Biochemist: The target is CutA, a divalent-cation tolerance protein from Chlamydiota, possibly just one domain of it: MSGEMIEIHWTSGSLDEARRISRYLVQERYVACAQIIPWVESIYMWDNKLETAQESKIIFKTRAENYDKIKTAIEQNCKYEVPEITWVKIDGGNKSYMDWLQASTFVEALSH

The starting binder is this nanobody: EVQLVESGGGLVQAGGSLRLSCVASGITVSINSLAWYRQPPGNERDWVATIRRLGTEYADSVKGRFTVSRDNAKNTLYLQMNSLEPEDTATYYCWDMLTEIWGQGTLVTVSS

The predicted pose of the binder on its target:
Amino acid sequence: MSGEMIEIHWTSGSLDEARRISRYLVQERYVACAQIIPWVESIYMWDNKLETAQESKIIFKTRAENYDKIKTAIEQNCKYEVPEITWVKIDGGNKSYMDWLQASTFVEALSH
Amino acid sequence: EVQLVESGGGLVQAGGSLRLSCVASGITVSINSLAWYRQPPGNERDWVATIRRLGTEYADSVKGRFTVSRDNAKNTLYLQMNSLEPEDTATYYCWDMLTEIWGQGTLVTVSS
């Protein structure tokens, strides 16, 4: 129970995939919320070529100890072989919101 | 590729017991929420039990008689069925909540 809250950034190749996986993660309390930016344009170098991709960006708010399970769920179910699944620590926020984040990701019991 | 393969069905006398297995590949049983459904002959699929991060739930008709468990090392979901009744006769299906994939089913016949 480390208690650290993090913001996870996931880039998905499709809005349908983003919505399906995000709904599951919220329903199962792996994340408190998922904010979906349905259209982002990514510009990067790949194989010495300038590439452009049309993608969806998802931001999850959750506990740090949930990251590994979230990463595994996404990697096993997303289309990309190497998706962005990065995180940053949330260093502060308004108390009511931060309390809600903790309560929304609390798991009272695990199955046997 | 995600696959769920049920096994362990058969013919059993009323009052008997049977354990069903659902071997998963392409998902992680300890991360994904999984369910058992059953389809009696000539009827629709009925929910039996769900094992989730938050706990295990059972249909009223099987509560106290059926137990869901998982073996994370074998990536396998189990359904232990005790005190079987003729009304439990059905094809039993494993279902994964995240991927929405069904297994092919295993037939359980309970004779009086």

Where does it sit?

Structural biologist: On a mostly helical site that includes target residues R20, I21, Y24, E28, K69, Q76 and N77, bordered by loops carrying R29, Y30 and F106 to E108. Numbering runs sequentially along each chain, without an antibody scheme. All structures and outcomes here are computed from modelled interfaces, not measured.

Biochemist: Each variant is compared with the incumbent, the best design so far, initially the starting nanobody. What about the binder mutations T56S and L98I together?

Structural biologist: T56 in CDR2 has no stable contact. L98 in CDR3 rests against target I21, Y24 and N77, and its backbone hydrogen-bonds to R20. The variant ranks far lower, with no reliable docking. I suspect the altered branching at 98, but the mutations aren't separated.

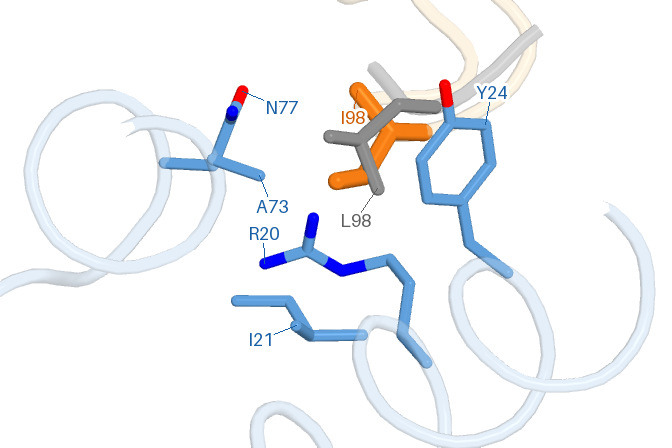
L98I near target R20, I21, Y24 and N77, with the old side chain gray, the new one orange and target residues blue. These views use one predicted model apiece and draw its polar contacts as dashes; the description keeps to bonds found in a majority of the models.

Biochemist: What does R52H do?

Structural biologist: R52 in CDR2 lies against target E28 and forms a salt bridge with it. The modelled interaction gets much weaker, and the binder's placement becomes uncertain. Histidine is shorter and mostly neutral, so losing the charge pair may be costly in this design.

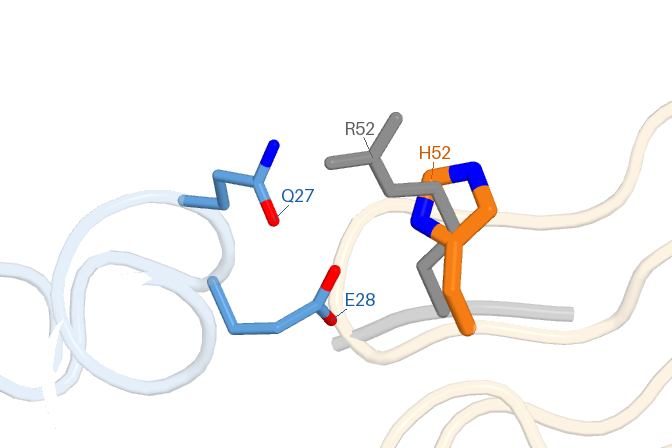
R52H beside target Q27 and E28.

Biochemist: And I27L with T28I, in CDR1?

Structural biologist: I27 grazes target Q76, while T28 hydrogen-bonds to it through both backbone and side chain. The pair ranks lower. L27 has no lasting contact, and I28 merely leans on Q76. The lost hydrogen bonds are a plausible cause, though either mutation could contribute.

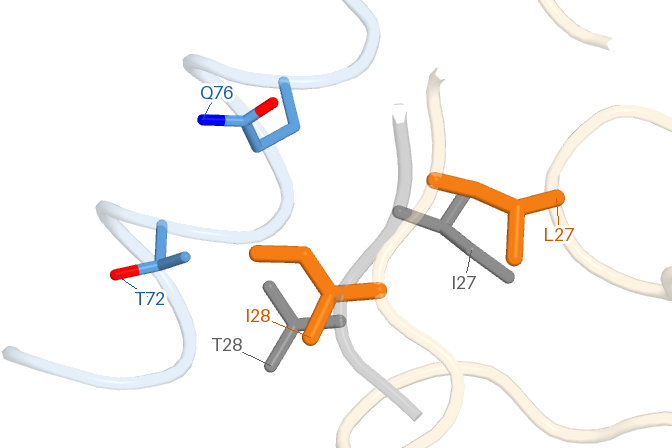
T28I and I27L with target T72 and Q76.

Biochemist: How about S33N plus L54Y?

Structural biologist: S33 in CDR1 hydrogen-bonds to target E28 and, through its backbone, to Y24. L54 in CDR2 touches target R29 and V107. This is a poorer predicted binder. Yet N33 keeps both bonds, and Y54 bonds to the backbone of target Q27 while contacting E28, R29 and F106. These contacts don't explain the drop.

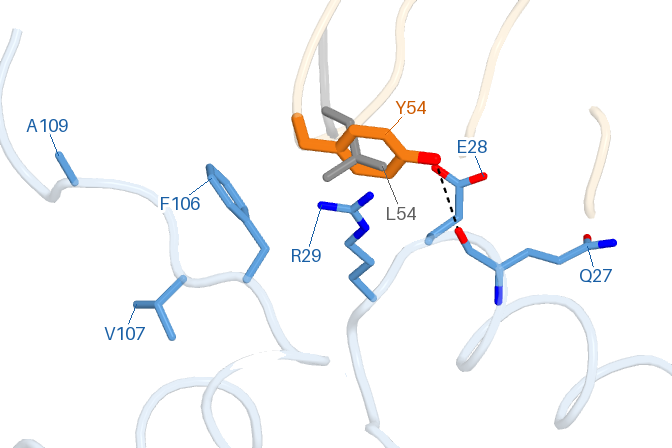
L54Y among target Q27, E28, R29, F106 and V107.

Biochemist: Suppose the only mutation is L98A.

Structural biologist: That trims the leucine lying on target I21, Y24 and N77 to a methyl group. The design ranks far lower and finds no convincing position. Alanine is probably too small to cover that largely hydrophobic patch.

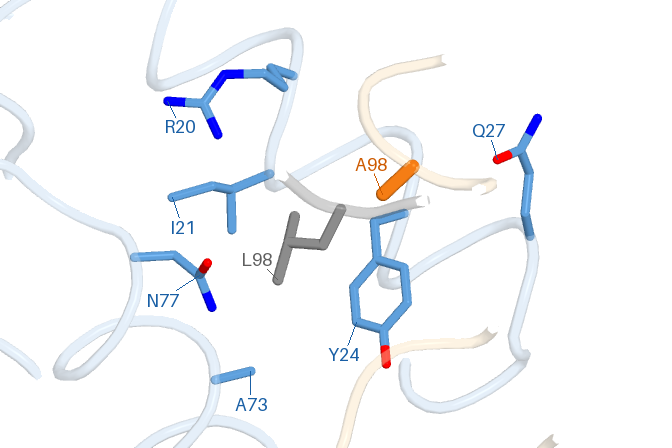
L98A facing target R20, I21, Y24 and N77.

Biochemist: And L98F?

Structural biologist: An aromatic ring replaces the same leucine against target I21, Y24 and N77. The modelled interaction is much weaker, with no dependable complex. Being hydrophobic seems insufficient; the patch may need leucine's size and shape.

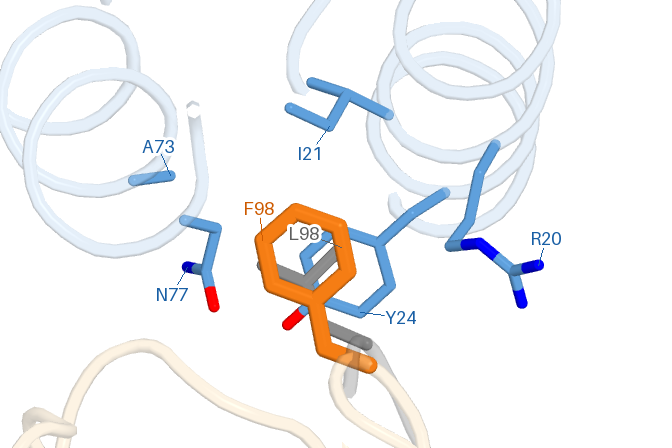
L98F alongside target I21, Y24 and N77.

Biochemist: What happens with R53Y?

Structural biologist: R53 in CDR2 hydrogen-bonds to target N66 and the backbone of R29, and lies along Y30 and V107. Tyrosine makes a far poorer predicted binder, without a settled orientation. It presumably cannot reproduce arginine's flexible reach and multiple hydrogen-bond donors.

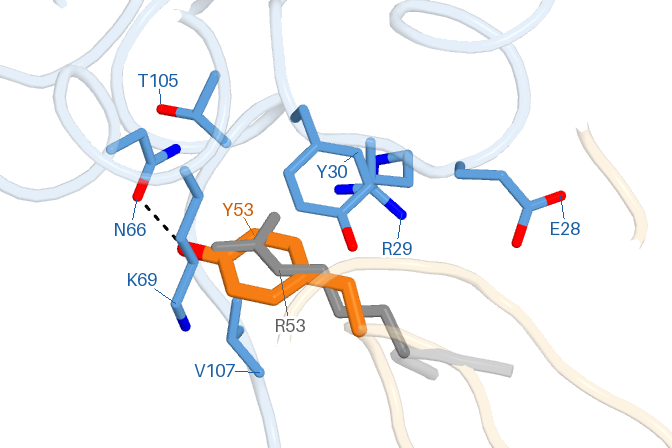
R53Y near target R29, Y30, N66 and V107.

Biochemist: Then its neighbour, with R52Y?

Structural biologist: This replaces the arginine paired with target E28. The variant falls far below the incumbent in rank, and no trustworthy arrangement emerges. As with histidine, the charge pair may be missed when nothing else changes.

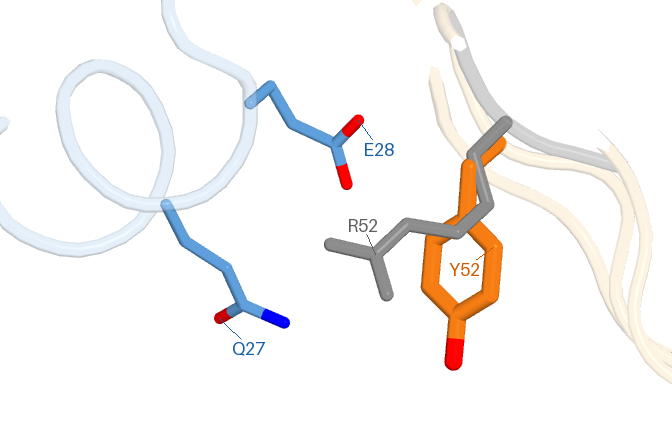
R52Y next to target Q27 and E28.

Biochemist: What about L54D?

Structural biologist: The leucine sits against target R29 and V107. With aspartate the modelled interaction gets stronger, and this becomes the incumbent. D54 forms a salt bridge with R29 and touches F106. Binder R53 also trades target V107 for F106 and E108, bonding to the F106 backbone. A carboxylate likely complements R29 better than a hydrocarbon does.

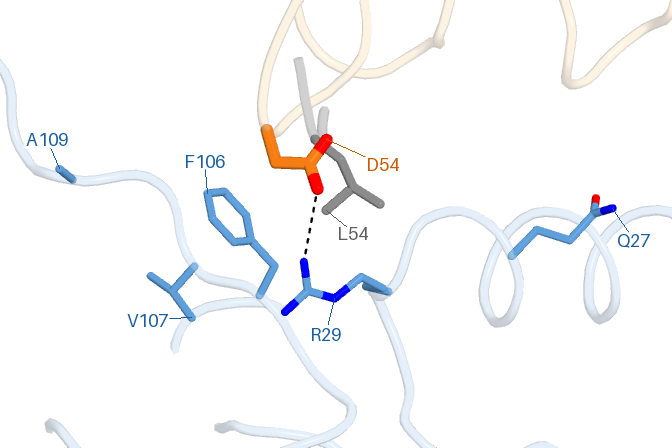
L54D with target R29, F106 and V107.

Biochemist: With D54 carried forward, how does M97D fare?

Structural biologist: M97 in CDR3 now contacts target Y24 and E28. The mutant ranks much lower. D97 still touches Y24 but brings its negative charge close to E28. Repulsion probably outweighs the contacts gained elsewhere, such as binder R53 reaching E28.

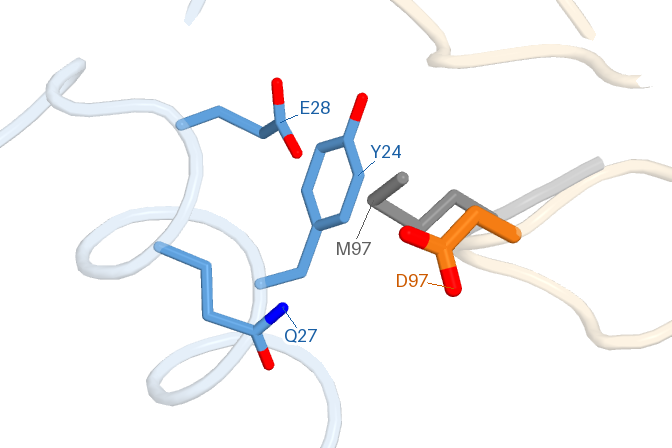
M97D beside target Y24, Q27 and E28.

Biochemist: And G26H combined with L98W?

Structural biologist: G26 in CDR1 only brushes target Q76, and L98 covers I21, Y24 and N77. The result is a much poorer predicted binder with no credible docking. Oversized tryptophan would fit the phenylalanine result, although G26H may share the blame.

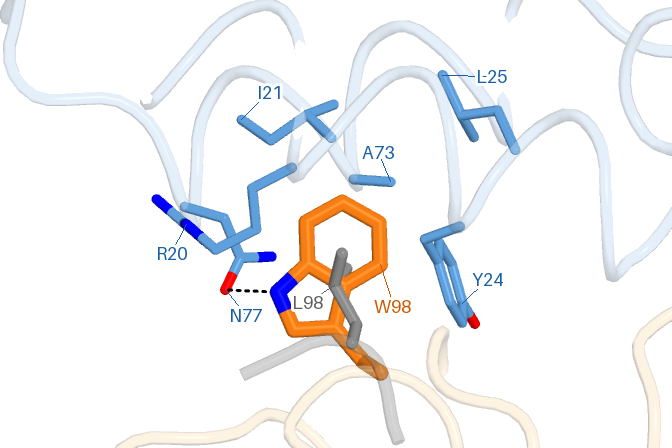
L98W near target I21, Y24, L25 and N77.

Biochemist: What do T28L and N32Y do together?

Structural biologist: Both are in CDR1, where T28 hydrogen-bonds to target Q76 and N32 skims Y24. The modelled interaction weakens. Y32 gains hydrogen bonds to target Q76 and N77, but L28 hardly reaches T72 or Q76. Perhaps the new bonds cannot replace threonine's, though neither mutation is tested alone.

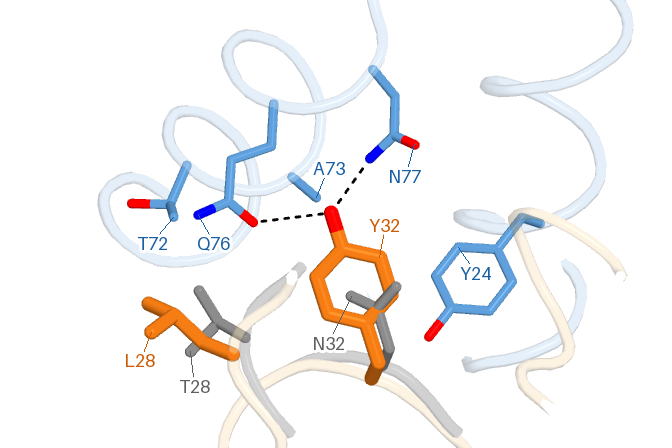
N32Y and T28L with target Y24, T72, Q76 and N77.

Biochemist: How about I31T?

Structural biologist: I31 in CDR1 nestles against target K69 and T72, and its backbone hydrogen-bonds to Y24 and Y30. Threonine ranks far lower, leaving the binding geometry unresolved. The smaller, polar side chain probably packs less well, which could also unsettle those backbone bonds.

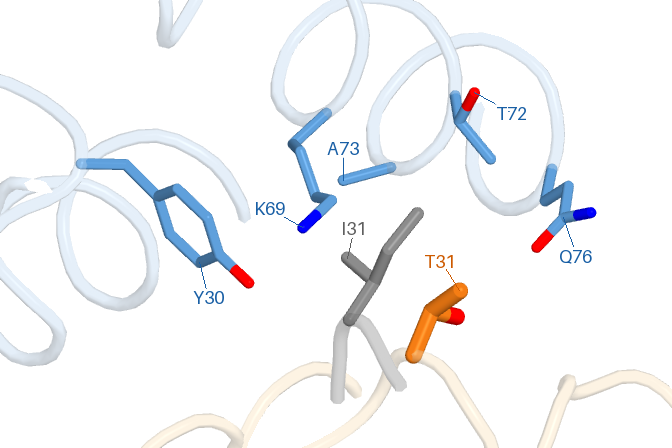
I31T among target Y30, K69, T72 and A73.

Biochemist: Take R53F with D54L.

Structural biologist: R53 bonds to target N66 and the backbones of R29 and F106, and by now has a salt bridge with E108. D54 pairs with target R29. The modelled interaction becomes far weaker, with no reliable placement. Both mutations remove charged partners, and each probably costs something, given the results for Y53 and L54.

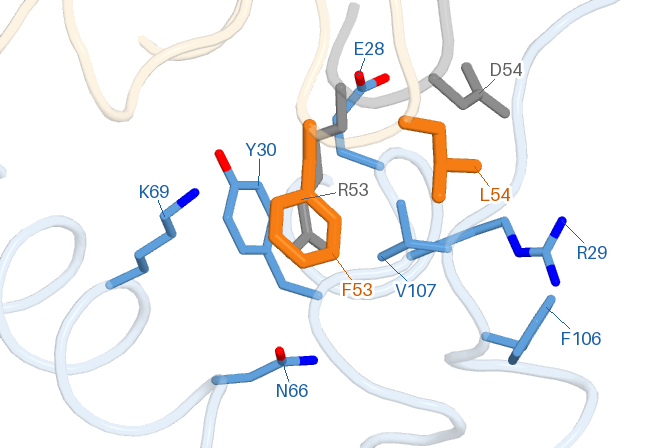
R53F and D54L near target R29, Y30, N66 and F106.

Biochemist: What about I27V with S33K?

Structural biologist: I27 has marginal contact with target Q76, and S33 hydrogen-bonds to Y24 and E28. This variant ranks much lower and has no well-defined complex. Lysine might be too long for serine's space, despite the nearby acid, but I27V could matter too.

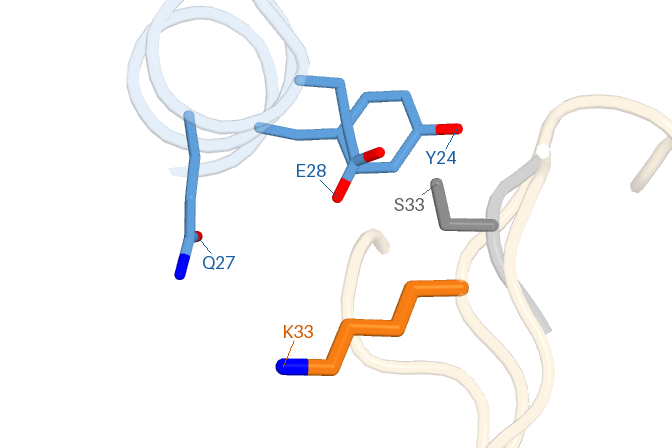
S33K facing target Y24, Q27 and E28.

Biochemist: And S30D together with R52H?

Structural biologist: S30 in CDR1 scarcely meets target Y30, and R52 has its salt bridge with E28. The combination is a better predicted binder and becomes the incumbent. D30 forms a salt bridge with target K69, while H52 hydrogen-bonds to E28 and rests against it. Binder I31 gains target A73, and S33 engages Y24 more closely. R52H alone ranked far lower in the starting design, so context evidently matters. D30, D54 or both may hold the binder where histidine can work, but neither new mutation can be credited separately.

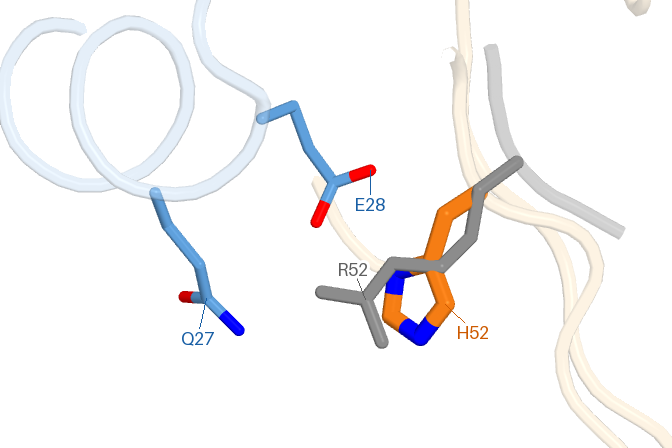
R52H with target Q27 and E28.

Biochemist: Keeping D30, H52 and D54, what does L98I do alone?

Structural biologist: L98 still lies on target I21, Y24 and N77. Isoleucine ranks lower. It keeps Y24 and N77 and makes a backbone hydrogen bond to R20, but loses I21. Branching nearer the backbone probably shortens its reach into the patch.

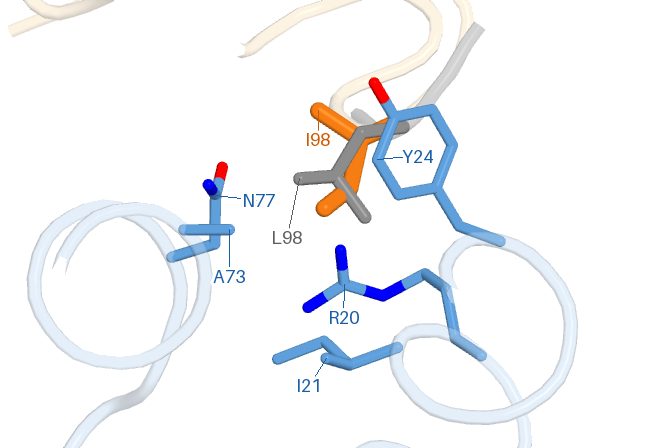
L98I beside target R20, I21, Y24 and N77.

Biochemist: Which design comes out best overall?

Structural biologist: The one carrying S30D, R52H and L54D: EVQLVESGGGLVQAGGSLRLSCVASGITVDINSLAWYRQPPGNERDWVATIHRDGTEYADSVKGRFTVSRDNAKNTLYLQMNSLEPEDTATYYCWDMLTEIWGQGTLVTVSS

It ranks far higher than the start, though its predicted interface is only moderately confident.

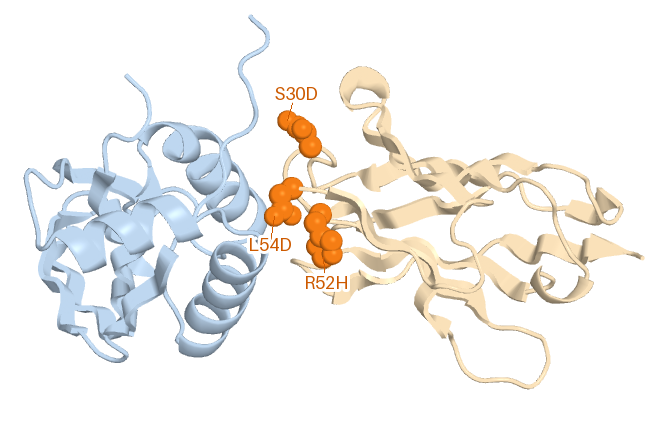
The whole final complex, with the target pale blue, the binder pale orange and side chains that differ from the start as orange spheres.

Biochemist: So what does this target want from a binder?

Structural biologist: The predictions favor well-fitted hydrophobic side chains on the helices: binder L98 on target I21, Y24 and N77, and binder I31 on K69, T72 and A73. Smaller, aromatic or differently branched residues at 98 all fare worse, as does threonine at 31.

They also favor complementary charges: binder D54 opposite target R29, R53 reaching N66, E108 and the loop backbone, and probably D30 opposite K69. Position 52 suits a partner for target E28, either arginine or, with both aspartates present, histidine. Binder M97 on target Y24, S33 bonding to Y24 and E28, and T28 bonding to Q76 look worth keeping, though the last two change only in paired mutations. The predictions argue against aromatics at 53, tyrosine at 52 and an acid at 97, next to the target's E28.